Client: The target is a VRR-NUC domain-containing protein: MREKVVEQKLVSEVKKRGGICPKWVSPSFGGVPDRLVFLPKGKFGMVEVKAPGGKPRLLQVTRHKMFDGLGFKVHVLDSIEKIGEVLDAIETT

The starting nanobody, numbered sequentially along its chain, is: QVQLQESGGGSVQAGGSLTLSCAASGYTFRPVLSGWFRQAPGKENEGVAAILVVSGKKTYADSVKGRFTISRDNAKDTVYLRMNSLKPEDTAIYYCASLYLEPNGETVYEYWGQGTQVTVSS

The predicted pose of the binder on its target:
């Protein structure tokens, strides 16, 4: 299963929950998460999409630590089956 | 192209206060998230404070809670960090960053400022 399929499903599932799932682009830095997730009532999360079994690169780990220190969890998503729990977690923020 | 410029840095005695500003210029879309980050000599970048623009929700690193306040003036597209009860360990280069959402909702762009030095002496 390719990372694009997981990403497309994530976008679709976010929309079903009344949210938006924009792509994150950083002109100045690499290693940002692939997507931001905005859900109703001001819920917010960051999602890194990987192919099944994929791991964050070193630069991505550094960025994840910066946001985690502020309480912004960067969710690593590597399968369609995990989308529901990731979005449930974002809804509790 | 968006440019962010920090100001308000400088030297202060421990226990003192400073307010940092981060003004955006150029053509900008809708801001969605702004934050302050810092890097002390020999240390990794760490998040200091962030504000979600739509909800107004603010978050802070544990090390600055109760002492620092983030705020945003949406009309001026300017983010502030009010720093009270400053400690020598707050000495760092402070960077602002902001995320902007395209009108079509498909893409968010991230921009960073150049940094401003804050030095706290005992």

Consultant: All structures here, and all verdicts on whether binding rises, falls or holds, are computed rather than measured.

Client: Is the variant with L99I and G105S, both in CDR3, a weaker or stronger partner for the target?

Consultant: Apparently neither, in the predictions. The binder's Leu99 rests against the target's Trp24, and isoleucine keeps that contact while also reaching Leu36. Gly105 only grazes the target's Pro22, whereas serine meets Ile20. These additions bring no clear benefit, so the starting sequence remains the working design.

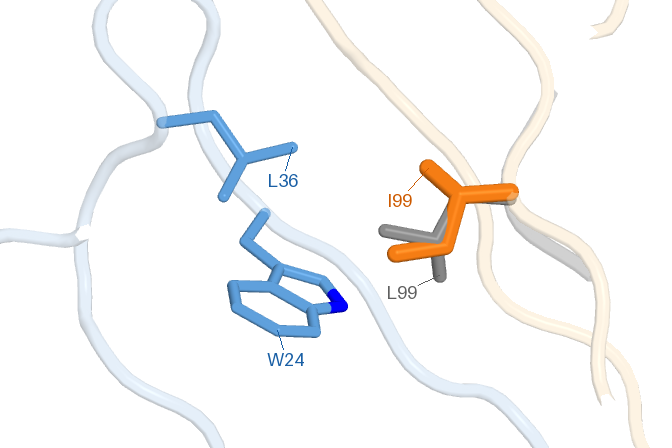
L99I beside the target's Trp24 and Leu36, with the old side chain gray, the new one orange and target residues blue. In every panel, a dashed line is a polar contact in that particular model; only those that persist from model to model count as bonds in the text.

Client: Does E106Q make this a better or a worse binder?

Consultant: Neither; predicted binding stays comparable. This CDR3 residue hydrogen-bonds to the target's Lys23 backbone to backbone, and glutamine does so just as glutamate does. The side chain's charge seems to matter little, and the mutation is not kept.

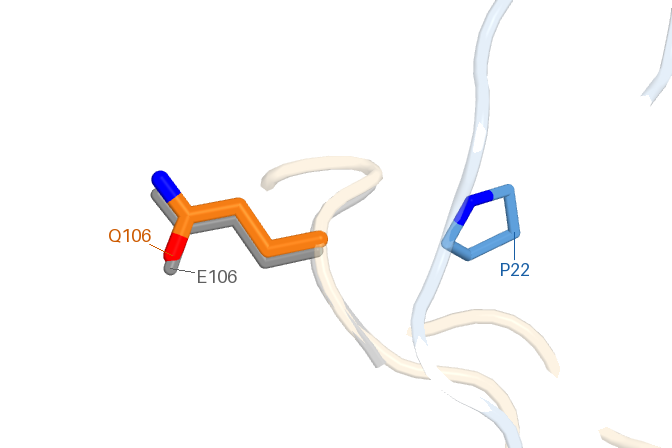
E106Q near the target's Pro22.

Client: Would the L52I variant bind less well than the working design?

Consultant: No, it is expected to bind about as well. Leu52, in CDR2, lies against the target's Phe44, and isoleucine touches both Phe44 and Phe72. Either hydrophobic side chain appears to suit this aromatic patch. Leucine stays.

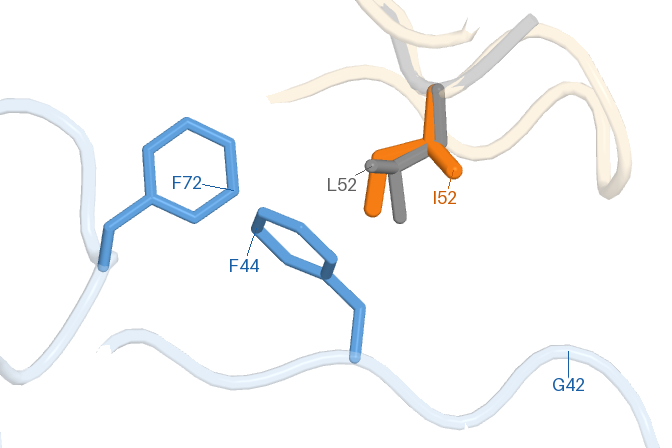
L52I with the target's Gly42, Phe44 and Phe72.

Client: Consider L101E with E106H. Does the pair raise, lower or preserve binding?

Consultant: It lowers predicted binding, so both are dropped. In CDR3, Leu101 sits against the target's Pro22, while glutamate loses that contact and merely brushes Ile20. His106 keeps the backbone bond to the target's Lys23. Putting a charge beside nonpolar residues is the likelier cause, though this trial cannot separate the two mutations.

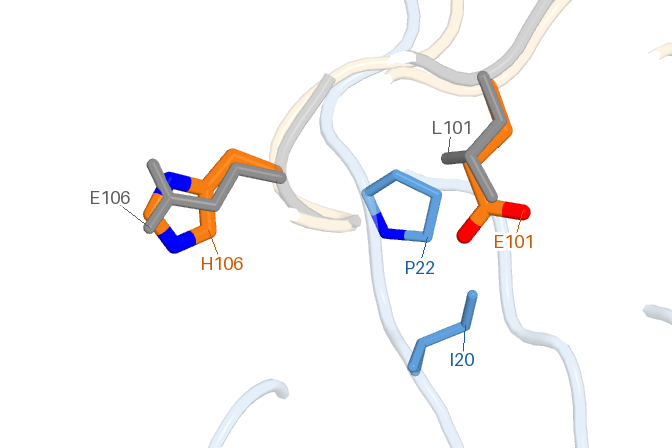
E106H and L101E near the target's Ile20 and Pro22.

Client: Is the K57Q variant a weaker or stronger partner?

Consultant: Neither, the modelling suggests. Lys57 in CDR2 only skims the target's last residue, Thr93, and glutamine has no lasting contact. There seems to be little to lose here, and the working design is unchanged.

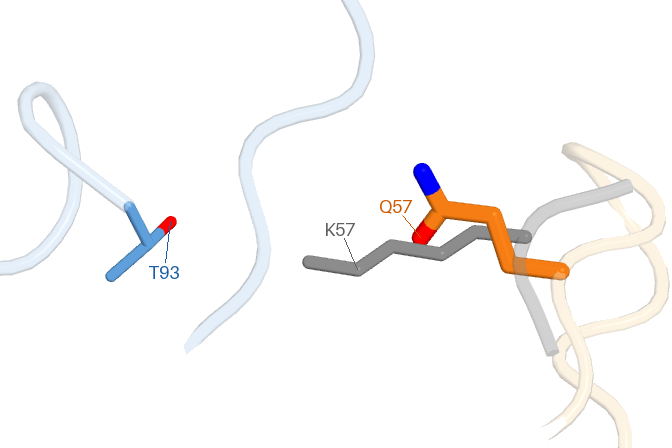
K57Q near the target's Thr93.

Client: Can you assess whether V53A makes a better or a worse binder?

Consultant: Its computed binding is comparable. Neither valine nor alanine at this CDR2 position stays in touch with the target, which probably explains why trimming the side chain matters so little. Valine is retained.

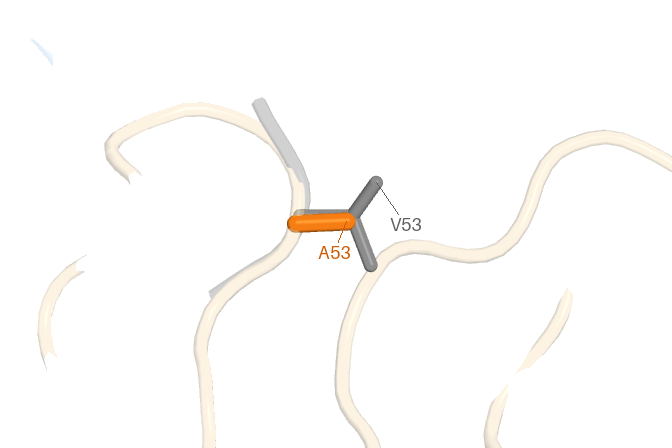
V53A, with no target residue close enough to be drawn.

Client: Would the G105E variant bind less well than the working design?

Consultant: No, it is predicted to bind better, and it becomes the working design. Where glycine hardly reached the target's Pro22, glutamate lies against Ile20, presumably through the nonpolar stem of its side chain. The binder's Trp112 meanwhile loses the target's Phe29. Serine also reached Ile20, alongside L99I, without a gain, so that contact alone does not explain the improvement.

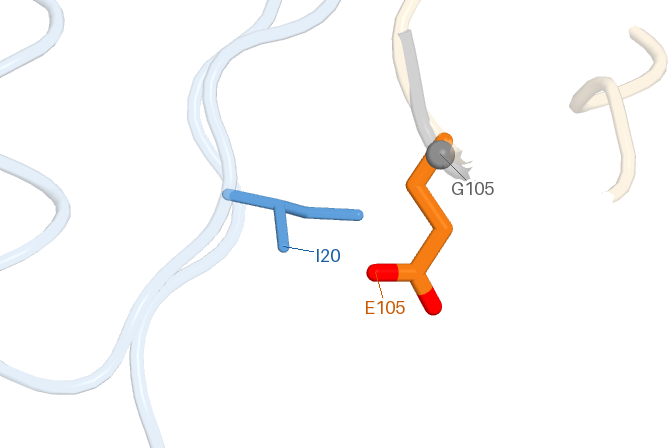
G105E beside the target's Ile20.

Client: Consider V108S. Does it raise, lower or preserve binding?

Consultant: It lowers it in the model, so valine stays. Val108 in CDR3 pairs its backbone with the target's Lys23 and Val25, like a strand in a sheet, and sets its side chain against Pro22 and Leu36. Serine keeps the pairing and Pro22 but gives up Leu36, and the binder's Leu101 slips off Ile20. A small polar group probably leaves this hydrophobic spot underfilled.

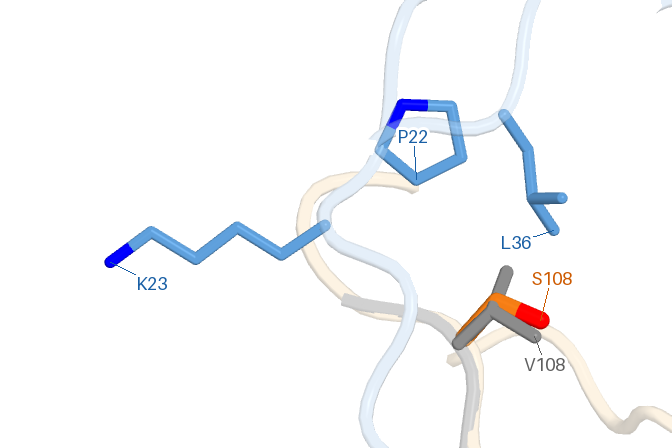
V108S with the target's Pro22, Lys23 and Leu36.

Client: Is the S55M variant a weaker or stronger partner?

Consultant: Apparently neither, as computed. Ser55 in CDR2 just brushes the target's Gly42, and the longer methionine reaches Lys41. Leaning on a flexible, charged side chain probably buries little nonpolar surface. The mutation is set aside.

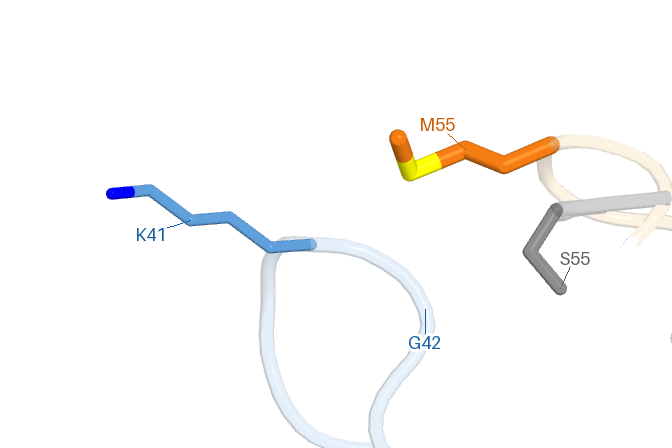
S55M near the target's Lys41 and Gly42.

Client: Do T59M and L99V together make a better or a worse binder?

Consultant: A better binder, by prediction, and both enter the working design. Thr59 in CDR2 hydrogen-bonds to the backbone of the target's Leu70 and touches Phe72. Methionine gives up that bond but spreads over Leu70, Gly71 and Phe72, where a helix runs into a loop.

In CDR3, Val99 only grazes the target's Trp24 and Leu36, and the binder's Val108 now meets Trp24. Some contacts vanish too, including those of the binder's Leu33 with the target's Phe44 and Phe72. Broader nonpolar cover from methionine may help, but neither mutation can take the credit alone.

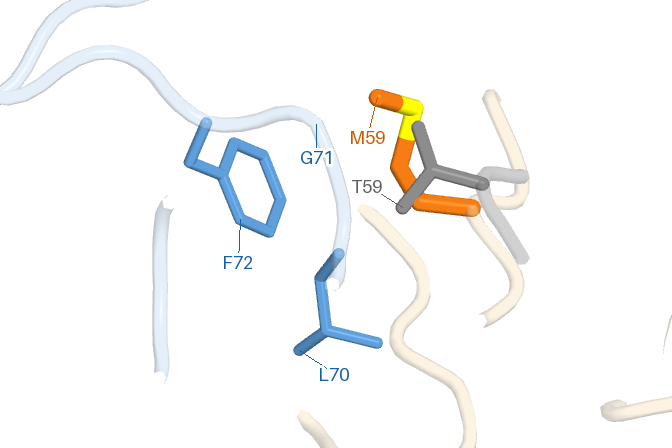
T59M with the target's Leu70, Gly71 and Phe72.

Client: Would the L52S variant bind less well than the working design?

Consultant: Yes, less well, according to the prediction, so it is rejected. Leu52 by now touches the target's Phe44 and Phe72, while serine scarcely reaches Phe44. The binder's Met59 also loses Gly71. Since isoleucine was tolerated, the position seems to need hydrophobic bulk more than one exact shape.

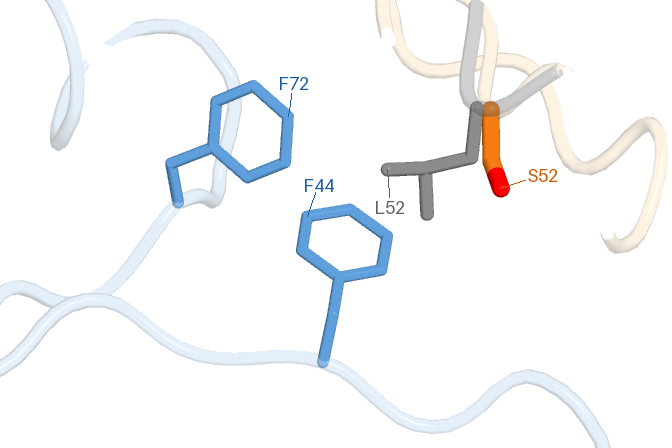
L52S with the target's Phe44 and Phe72.

Client: Consider K58I with M59T. Does the pair raise, lower or preserve binding?

Consultant: It lowers modelled binding, and neither is adopted. Position 58 in CDR2 has no persistent target contact as lysine or isoleucine. Thr59 restores the hydrogen bond to the target's Leu70 and still touches Leu70 and Phe72, but loses Gly71. Losing methionine's reach may cost something, though an indirect effect of K58I is also possible.

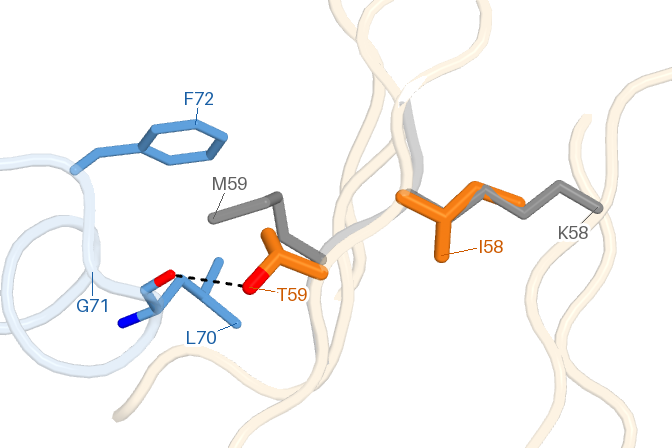
M59T and K58I near the target's Leu70, Gly71 and Phe72.

Client: Is the E110F variant a weaker or stronger partner?

Consultant: Much stronger, it appears from the predictions, and this is the new working design. Glu110 in CDR3 hydrogen-bonds to the target's Trp24 and Ser26. Phenylalanine trades those bonds for close contact with Trp24, Ser26, Phe29 and Val32, while its backbone bonds to Val25. Elsewhere, the binder's Leu33 regains the target's Phe72, and its framework Phe37 regains Phe67. The site is largely aromatic and nonpolar, so burying a ring there plausibly pays far more than holding a charge, which is costly to strip of water.

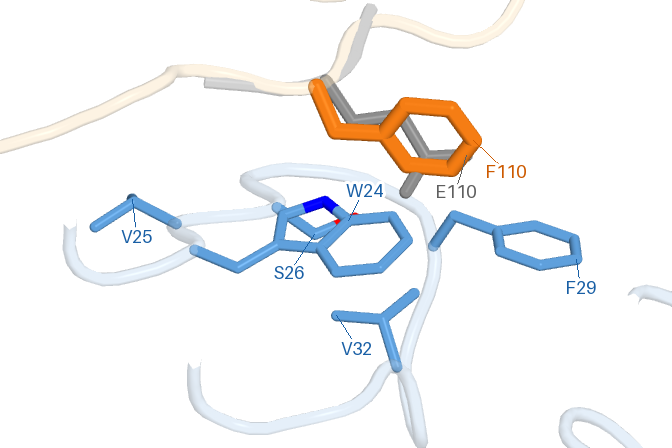
E110F among the target's Trp24, Val25, Ser26, Phe29 and Val32.

Client: Does F110L make a better or a worse binder?

Consultant: A worse one, as modelled, so phenylalanine stays. Leucine keeps the target's Trp24, Ser26 and Phe29 and the backbone bond to Val25, but falls short of Val32. Being hydrophobic is apparently only part of the requirement, and the larger, flat ring probably fills the site better.

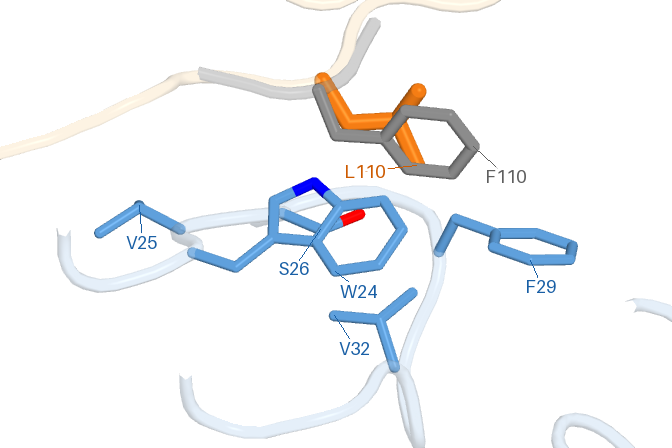
F110L among the target's Trp24, Val25, Ser26, Phe29 and Val32.

Client: Would the variant with V54I and M59T bind less well than the working design?

Consultant: No, it is expected to bind about as well, and the working design stands. Position 54 in CDR2 stays clear of the target with either residue. Thr59 again bonds to the backbone of the target's Leu70 and touches Phe72, giving up methionine's wider spread. That tempers the case for methionine: its advantage may be small or depend on the other residues present.

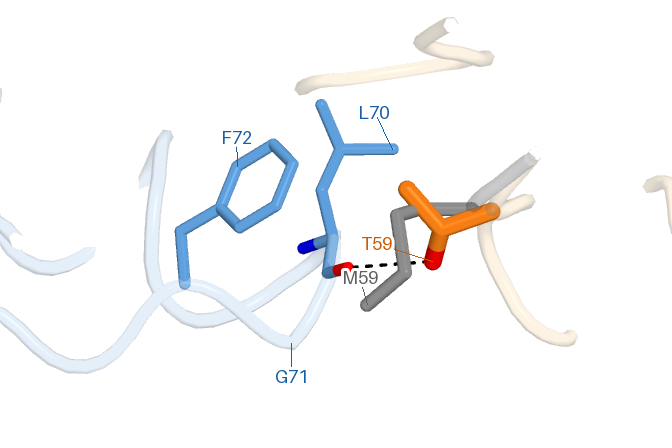
M59T with the target's Leu70, Gly71 and Phe72.

Client: Consider V108F. Does it raise, lower or preserve binding?

Consultant: It lowers predicted binding sharply and is discarded. Phenylalanine keeps valine's contacts with the target's Pro22, Trp24 and Leu36 and its backbone bonds to Lys23 and Val25, and even adds Phe38. The binder's Leu101, however, loses Ile20. The contacts hardly explain so large a drop, but the ring may crowd a space sized for valine. With serine also worse, this position seems to demand both the right size and a nonpolar side chain.

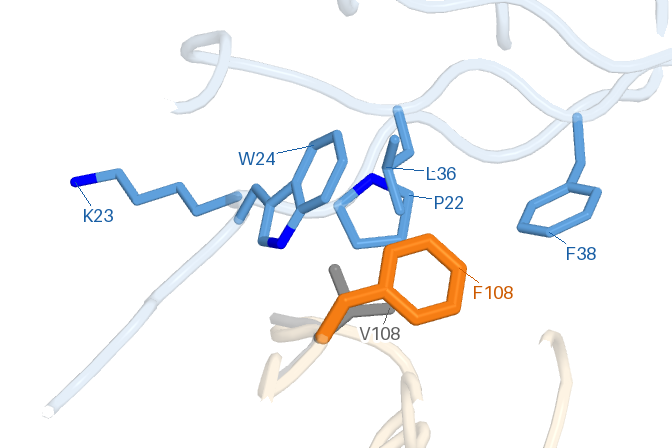
V108F with the target's Pro22, Lys23, Trp24, Leu36 and Phe38.

Client: Which design comes out best overall?

Consultant: The one carrying T59M, L99V, G105E and E110F. It is predicted to bind far better than the start, with a confidently modelled interface. Its sequence is: QVQLQESGGGSVQAGGSLTLSCAASGYTFRPVLSGWFRQAPGKENEGVAAILVVSGKKMYADSVKGRFTISRDNAKDTVYLRMNSLKPEDTAIYYCASVYLEPNEETVYFYWGQGTQVTVSS

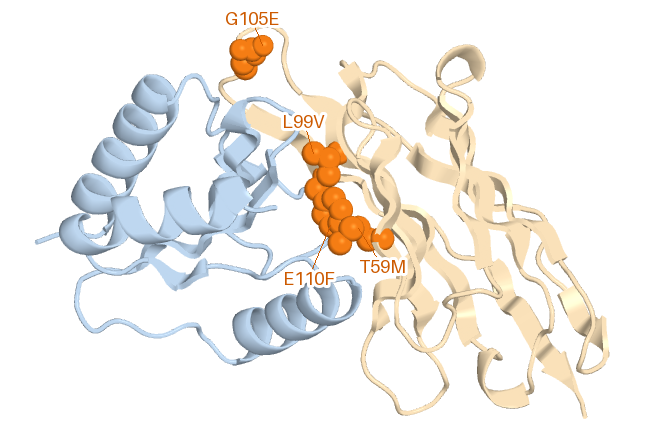
The whole final complex, with the target pale blue, the binder pale orange and side chains that differ from the start as orange spheres.

Client: What does this target want from a binder?

Consultant: The predictions favor a CDR3 whose backbone, at positions 106, 108 and 110, pairs with the target's strand from Lys23 to Val25, with well-fitted nonpolar side chains alongside. Binder position 110 does best with phenylalanine, reaching the target's Trp24, Phe29 and Val32, and position 108 with compact valine against Pro22 and Leu36. Leu101 and Glu105 cover the target's Ile20, with glutamate preferred to glycine at 105.

They also favor hydrophobic cover for the target's Phe44, Phe72 and the helix bearing Met66, Phe67 and Leu70. That comes from leucine or isoleucine at binder position 52, together with Leu33, Phe37 and Ala50 and, less certainly, methionine at 59. The mutations tried at 53, 55 and 57 make little difference.

The predictions argue against serine at 52 or 108, a bulky ring at 108, glutamate or leucine in place of Phe110, and probably a charge at 101. An extra contact is no guarantee of stronger predicted binding; the side chain has to suit the size and chemistry of its site.